# Substitutions in a minibinder against flavin reductase

The target is flavin reductase from Micrococcaceae.

Target sequence: MTTQITDESLLKDALSQFPAGVVALSATVQDERQVLVASSFSVGISHEPPLVLFSVQKSSSTWPKIKDAPFIGVSVMGEDHHPVCRQLASRDKAKRFNGVETVSGERNDLYISGSPLWLTCSIHREIDAGDHILILLQVEDFRSHSVHKPLVLHRSTFGRLDPL

Starting minibinder: GPSPEERADRRRVRRRIAALVRSDAEFRAKYEAARRKSRRKGDTPDQLLDRLMDALMDFLYPDMQNFFFTPMAALRLLAQ

The two are predicted to dock like this:
């Protein structure tokens, strides 16, 4: 049995069954707060050095700006951030941070308040991955705030994590 | 056939697109180019709209990376 009529849509639906976290990658560059939001984020890629990863479209106009920062803030999004992920990613850049509290690091790194985890990262390597670039980030520092529960993306829907 | 909610979402998205086409020359140019690239012979208007969801998400939310939106999920988000 073939499913060719909607193969791309069916693959996206199938892949959406993999539950994912959501991160914001952000930095202040030339006095402007830059941010992108991604669900293609994985931890534990390496222990020595400590590496995490995400992927970004080669066509991104935002990643080239963020990568100029010496350090990049990675904020694991919390369940209360579900209303702002779309806003942060919006074409309307002037309004992205309306009602969104941020915390600045010392070396351009920027963080979203209300996050269960902040990682201070530098770029370890960029790897060609088809129409995307795979970015290996080295973790230079971290701050946990476990009172905030993580946001989960599953089947294209934001949800919360309930312990078993 | 499509649900009442899906039909309502499609109407809202079409209205949003029409408003953007009228008010935003850059959106209009990019949207029309995407339509030409995505159109297939025999498409219904809904089939073409579904193929345009990735382009619409990329235009409106360029910094939302790898959320794997199906056309239906994108439609719901864009209809809001």
């Amino acid at each position: 049995m073939t499913t060719q009529i909607t193969d791309e849509s069916l693959l996206k639906d199938a892949l959406s069954q993999f539950p994912a976290g959501v991160v914001a990658l952000s930095a202040t560059v030339q006095d402007e707060r830059q941010v992108l939001v991604a669900s293609s984020f994985s931890v534990g890629i390496s222990h020595e050095p400590p590496l995490v990863l995400f992927s970004v479209q080669k066509s991104s106009s935002t990643w080239p700006k963020i990568k100029d920062a010496p350090f990049i803030g990675v904020s694991v999004m919390g369940e209360d951030h579900h209303p702002v992920c779309r806003q942060l990613a919006s074409r309307d850049k002037a309004k992205r941070f309306n009602g969104v509290e941020t915390v600045s690091g010392e070396r351009n790194d920027l963080y979203i308040s209300g996050s269960p985890l902040w990682l201070t990262c530098s770029i370890h390597r960029e790897i060609d991955a088809g129409d995307h670039i795979l970015i290996l980030l080295q973790v230079e520092d971290f701050r946990s705030h476990s009172v905030h529960k993580p946001l989960v993306l599953h089947r294209s829907t934001f949800g919360r994590l309930d312990p078993l | 056939g499509p649900s009442p909610e899906e039909r309502a979402d499609r109407r809202r998205v079409r209205r949003r697109i029409a408003a953007l086409v009228r008010s935003d020359a850059e959106f209009r140019a990019k949207y029309e180019a995407a339509r030409r690239k995505s159109r297939r012979k025999g498409d219904t208007p809904d089939q073409l709209l579904d193929r345009l969801m990735d382009a619409l998400m990329d235009f409106l939310y360029p910094d939302m990376q790898n959320f794997f939106f199906t056309p239906m999920a994108a439609l719901r988000l864009l209809a809001q």

All structures and outcomes described here are computational predictions, not laboratory measurements.

## Round 1

Changing binder phenylalanine 59 to aspartate, tyrosine 61 to isoleucine and leucine 77 to serine has a negative predicted effect. Ile61 loses the tyrosine's contact with target Ser90, and Ser77 only grazes target Arg86, against which leucine rests. The smaller side chains may cover this surface less well. The starting design remains the parent, the best design so far, from which each new variant is made.

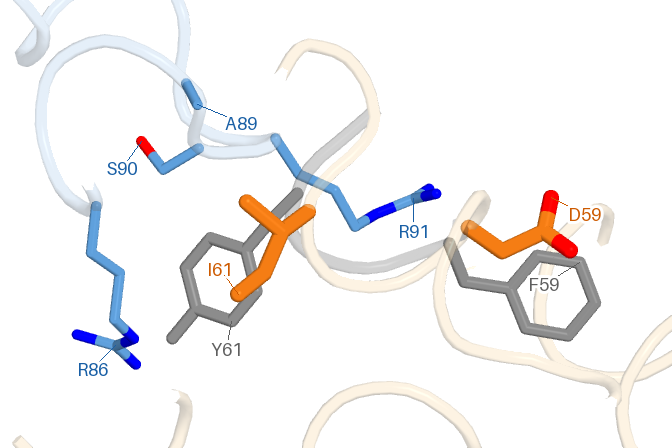
Tyrosine 61 to isoleucine and phenylalanine 59 to aspartate, with old side chains gray, new ones orange, and target Arg86, Ala89, Ser90 and Arg91 blue. Throughout, dashed lines are the polar contacts of just the one model drawn; only those that persist from model to model count as bonds in the text.

## Round 2

The predicted effect of aspartate 63 to glutamate, leucine 77 to valine and glutamine 80 to phenylalanine is negative. Glu63 preserves the loop aspartate's contacts, including a salt bridge to target Arg96. Binder positions 77 and 80 still touch target Arg86 but no longer hydrogen-bond to it, which may contribute to the decline.

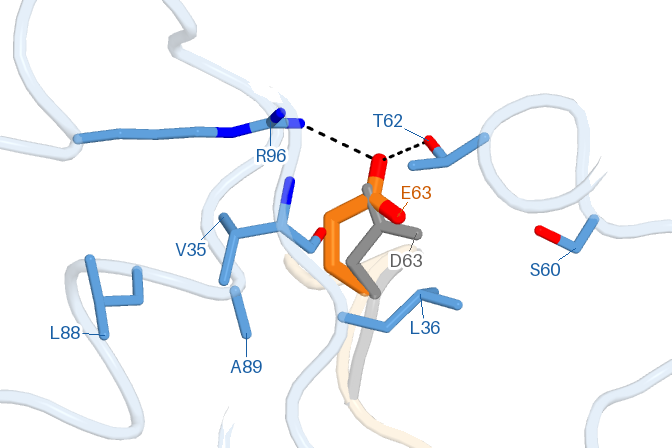
Aspartate 63 to glutamate, near target Leu36, Thr62, Ala89 and Arg96.

## Round 3

Phenylalanine 59 to tyrosine and phenylalanine 68 to glutamine together have a strongly positive predicted effect. In helix 3, Tyr59 lies against target Arg91 and hydrogen-bonds to it through the binder backbone, where phenylalanine made only slight contact. In the loop, Gln68 keeps the contacts with target Leu15 and Ser156 and also reaches target Ser16. An amide may suit this partly polar patch, although neither substitution can be credited alone. Both enter the new parent.

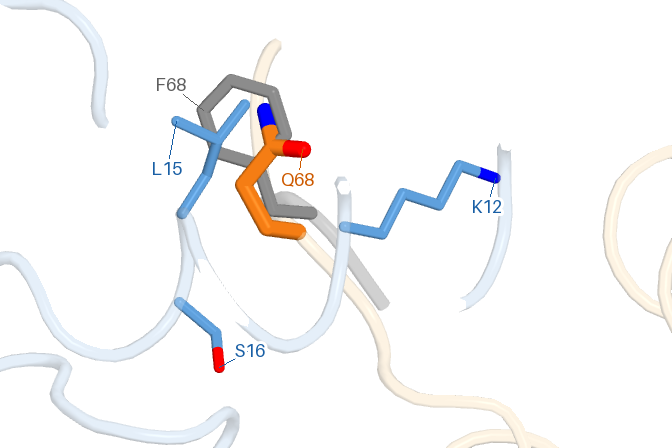
Phenylalanine 68 to glutamine, beside target Lys12, Leu15 and Ser16.

## Round 4

For lysine 41 to glutamate, leucine 60 to lysine and methionine 64 to glycine, the predicted effect is negative, and the parent stands. Lys60 retains the main-chain hydrogen bond to target Arg91, while position 41 had little contact to lose. Gly64 gives up methionine's packing against target Arg86 and Ala89 and may also loosen the loop.

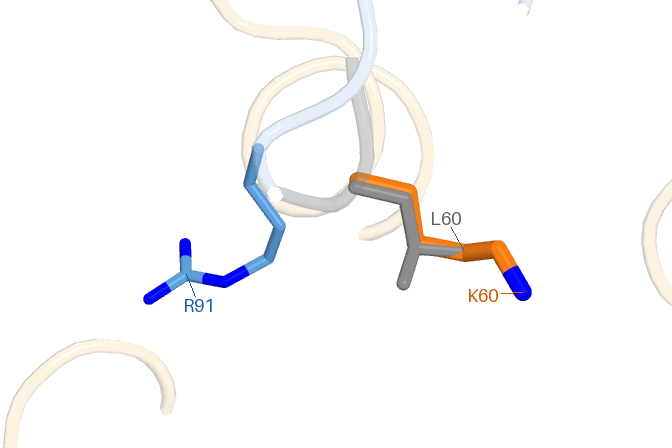
Leucine 60 to lysine, beside target Arg91.

## Round 5

Aspartate 54 to tryptophan, aspartate 63 to isoleucine and threonine 70 to lysine produce a strongly negative predicted effect. The variant cannot be placed reliably on the target, so its contacts are unknown. In the parent, Asp54 and Asp63 pair with target Lys12 and Arg96, respectively, and removing these charges is a plausible cause.

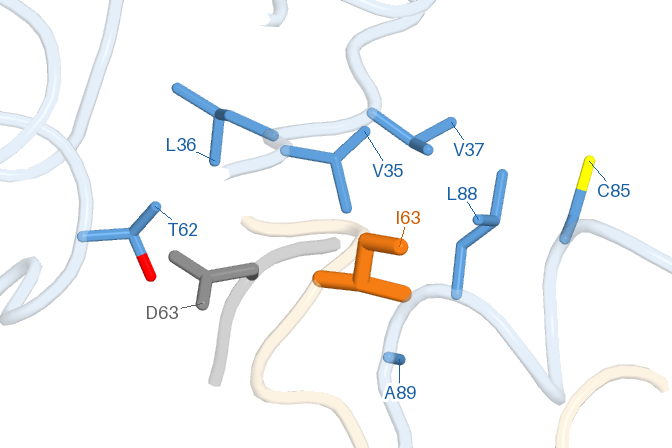
Aspartate 63 to isoleucine, with target Leu36, Val37, Thr62 and Ala89.

## Round 6

Combining methionine 64 to leucine with phenylalanine 67 to isoleucine has a negative predicted effect. The parent's Phe67 covers a largely hydrophobic patch on the target's strands. Ile67 still meets target Ala38, Ser39 and Leu153 but loses target Val22, Val37 and Phe158, suggesting that it is too small to replace the ring. Leu64 trades contact with target Arg86 for target Val37.

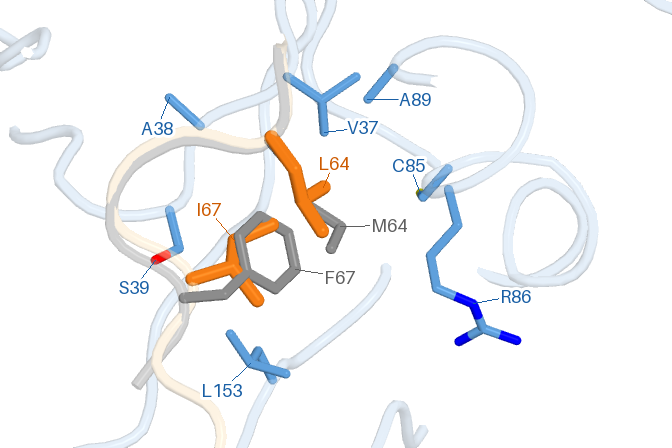
Phenylalanine 67 to isoleucine and methionine 64 to leucine, near target Val37, Arg86, Ala89 and Leu153.

## Round 7

With arginine 51 to glutamate, tyrosine 59 to phenylalanine and leucine 60 to arginine, the predicted effect is negative. Arg51 forms a salt bridge from helix 3 to target Glu8, whereas Glu51 brings like charges together. Repulsion is a likely contributor, since binder positions 59 and 60 keep their contacts with target Arg91.

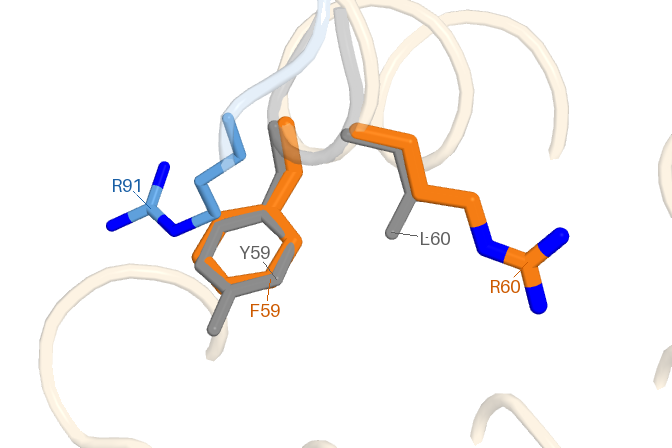
Leucine 60 to arginine and tyrosine 59 to phenylalanine, beside target Arg91.

## Round 8

The substitutions lysine 37 to tyrosine, tyrosine 61 to glutamate and aspartate 63 to isoleucine have a strongly negative predicted effect. No dependable arrangement of the complex emerges. Isoleucine cannot reproduce the polar bonds from the Asp63 side chain to target Thr62 and Arg96, and glutamate lacks the ring that Tyr61 offers to target Arg86 and Ser90. Either loss could matter.

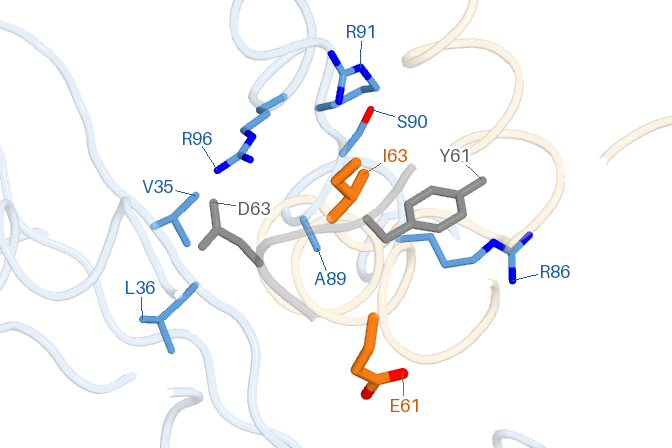
Aspartate 63 to isoleucine and tyrosine 61 to glutamate, overlaid on the parent's pose near target Leu36, Arg86, Ser90 and Arg96.

## Round 9

Aspartate 54 to glutamate, paired with tyrosine 59 to phenylalanine, gives a negative predicted effect. The longer Glu54 loses the salt bridge to target Lys12 and approaches the like-charged target Glu8, whose bridge to binder Arg51 also disappears. Conserving charge may therefore be insufficient here. Phe59 still touches target Arg91, but without the backbone hydrogen bond.

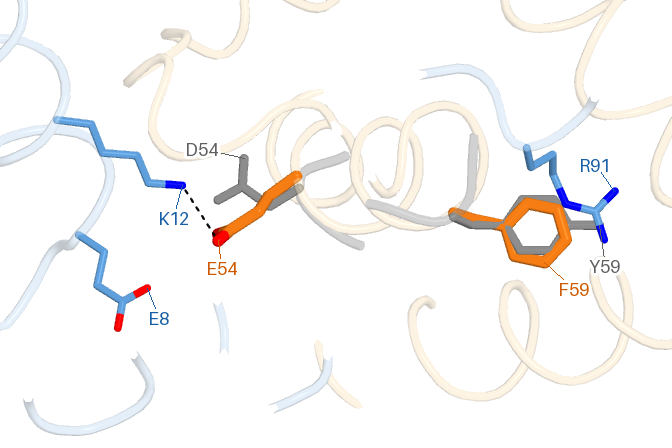
Tyrosine 59 to phenylalanine and aspartate 54 to glutamate, with target Glu8, Lys12 and Arg91.

## Round 10

The predicted effect of tyrosine 61 to arginine and methionine 64 to leucine is strongly negative. The modelled complex is too uncertain for its contacts to be read. Both original residues rest on target Arg86, so Arg61 may introduce charge repulsion where the parent has favorable packing.

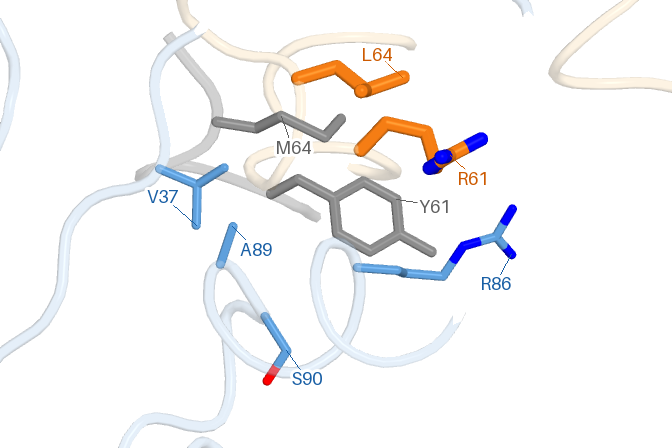
Tyrosine 61 to arginine and methionine 64 to leucine, near target Val37, Arg86, Ala89 and Ser90.

## Round 11

Changing glycine 1 to asparagine, aspartate 54 to glutamine and phenylalanine 67 to isoleucine has a negative predicted effect, leaving the round 3 design as parent. Gln54 reduces the salt bridge with target Lys12 to a hydrogen bond, and Ile67 again misses target Val22 and Phe158. Either may weaken the predicted interface. Position 1 makes no persistent target contact in either form.

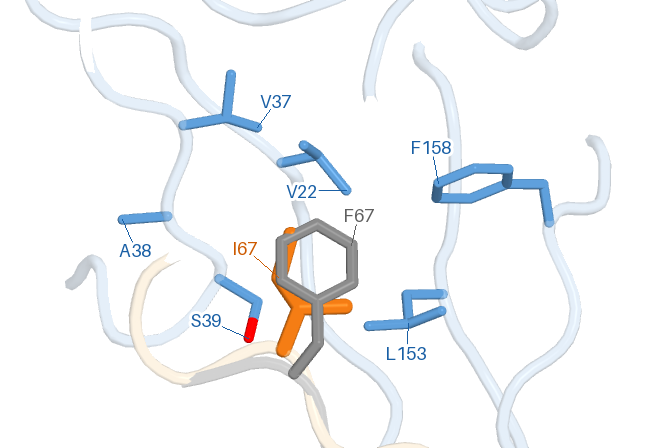
Phenylalanine 67 to isoleucine, among target Val22, Val37, Leu153 and Phe158.

## Round 12

Together, aspartate 50 to asparagine, asparagine 66 to glycine and threonine 70 to serine have a positive predicted effect, and all three pass into the new parent. Asn50 exchanges a hydrogen bond to target Ser9 for packing, while Ser70 preserves threonine's contacts. Gly66 sheds asparagine's hydrogen bonds to target Ser40 and Ser55 but keeps its backbone bond to target Ser39.

New hydrogen bonds link the binder's Phe67 backbone to target Ser39 and binder Asp58 to target Gln57. Glycine may let the loop settle more favorably, though its contribution is not isolated.

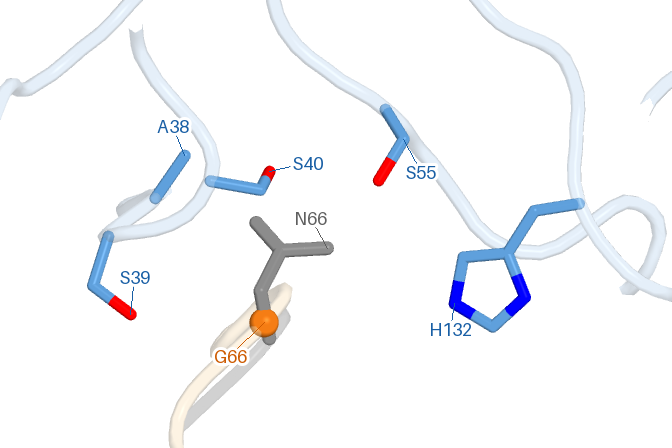
Asparagine 66 to glycine, beside target Ser39, Ser40, Ser55 and His132.

## Round 13

For glutamate 26 to glutamine, leucine 60 to phenylalanine and aspartate 63 to histidine, the predicted effect is strongly negative. Gln26 and His63 make only hydrogen bonds to target Arg91 and Arg96, respectively, where the parent has salt bridges. His63 retains the surrounding packing and Phe60 keeps its main-chain bond, so lost charge pairing is a reasonable explanation.

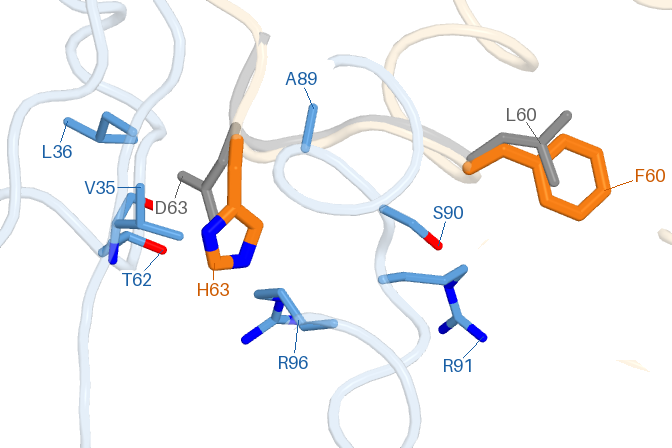
Aspartate 63 to histidine and leucine 60 to phenylalanine, near target Leu36, Thr62, Arg91 and Arg96.

## Round 14

Aspartate 63 to glutamate and methionine 64 to aspartate yield a strongly negative predicted effect. Unlike in round 2, Glu63 loses target Arg96 and forms new hydrogen bonds to target Ser60 and the backbone of target Ser61 and Thr62. Asp64 still touches target Ala89. The adjacent acids may disturb each other's placement, but their effects cannot be separated.

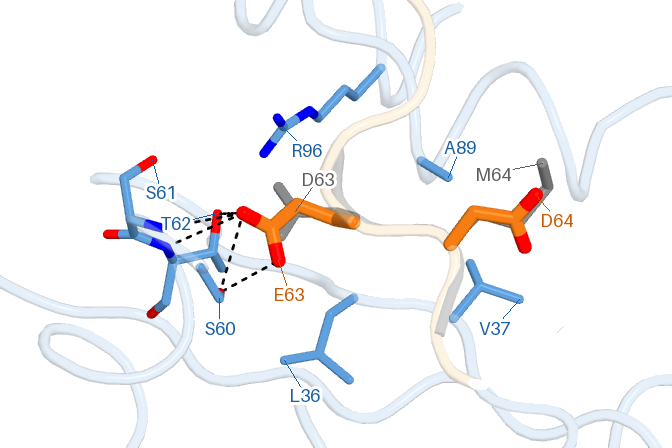
Aspartate 63 to glutamate and methionine 64 to aspartate, with target Ser60, Ser61, Thr62, Ala89 and Arg96.

## Round 15

The combination of glutamine 47 to tyrosine, glycine 66 to glutamine and proline 71 to histidine has a strongly negative predicted effect. Tyr47 trades a hydrogen bond to target Asp7 for packing against target Ile5. Gln66 reaches target Ser40 and His132, and His71 engages target Ser9 and Lys12, but binder Phe67 loses its backbone bond to target Ser39. Replacing glycine and proline may alter the backbone in ways that outweigh the added contacts.

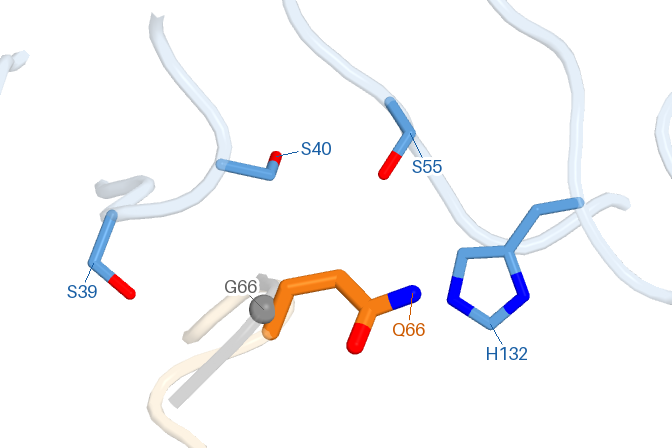
Glycine 66 to glutamine, beside target Ser39, Ser40, Ser55 and His132.

## Round 16

With leucine 60 to lysine, proline 62 to tyrosine and leucine 77 to tyrosine, the predicted effect is strongly negative, and the parent is retained. The variant has no trustworthy placement, so new contacts cannot explain the result. In the parent, Pro62 sits against target Ser90 and Arg91, and Leu77 against target Arg86. Bulky tyrosines may fit poorly there, or the loop may need proline's rigidity.

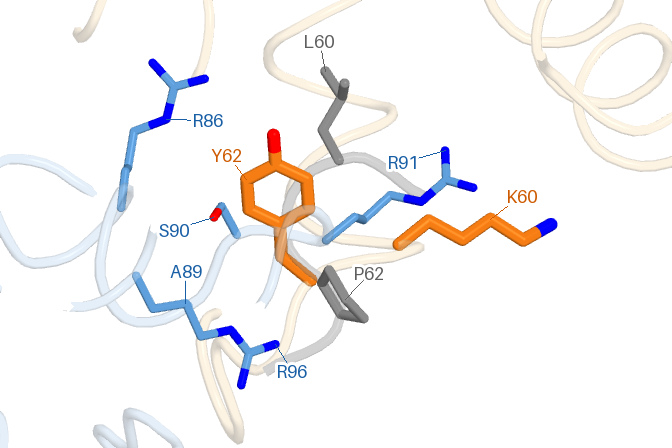
Proline 62 to tyrosine and leucine 60 to lysine, near target Arg86, Ser90, Arg91 and Arg96.

## The resulting design and the target's preferences

The best design is that of round 12, with a strongly positive predicted effect relative to the start. It carries Tyr59 and Gln68 from round 3, together with Asn50, Gly66 and Ser70.

Final sequence: GPSPEERADRRRVRRRIAALVRSDAEFRAKYEAARRKSRRKGDTPDQLLNRLMDALMDYLYPDMQGFQFSPMAALRLLAQ

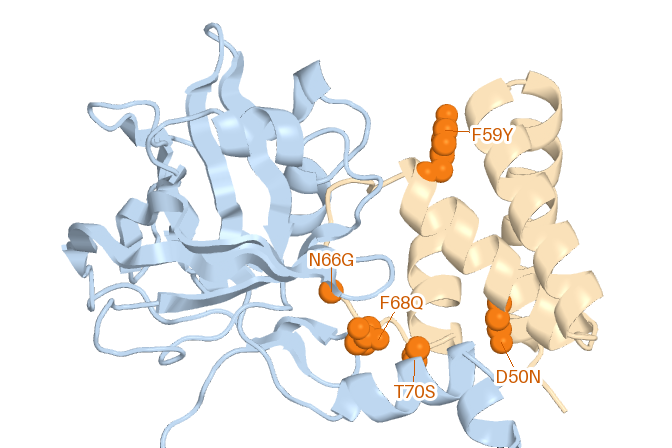
The whole final complex, with the target pale blue, the binder pale orange and side chains that differ from the start as orange spheres.

The predictions favor an interface centered on the binder loop from Tyr61 to Ser70. Its backbone pairs with that of target Val37, Ser39 and Ala89 through binder Asp63 and Gln65. A short acid at position 63 suits target Arg96, and an aromatic ring at 67 spans the patch containing target Val22, Leu153 and Phe158. Glycine at 66 and glutamine at 68 accompany the gains, while Tyr59, Tyr61, Pro62, Met64 and Leu77 cover the target surface from Arg86 to Arg91. Around the loop, complementary charges are favored, with binder Glu26, Arg51 and Asp54 facing target Arg91, Glu8 and Lys12, respectively.

Because every round combines substitutions, these individual preferences remain inferences. On that basis, the predictions favor designs that avoid neutralizing or reversing the paired charges, lengthening the aspartates at 54 and 63, placing charge at 61 or 64, shrinking Phe67, or adding bulk at 62 and 66.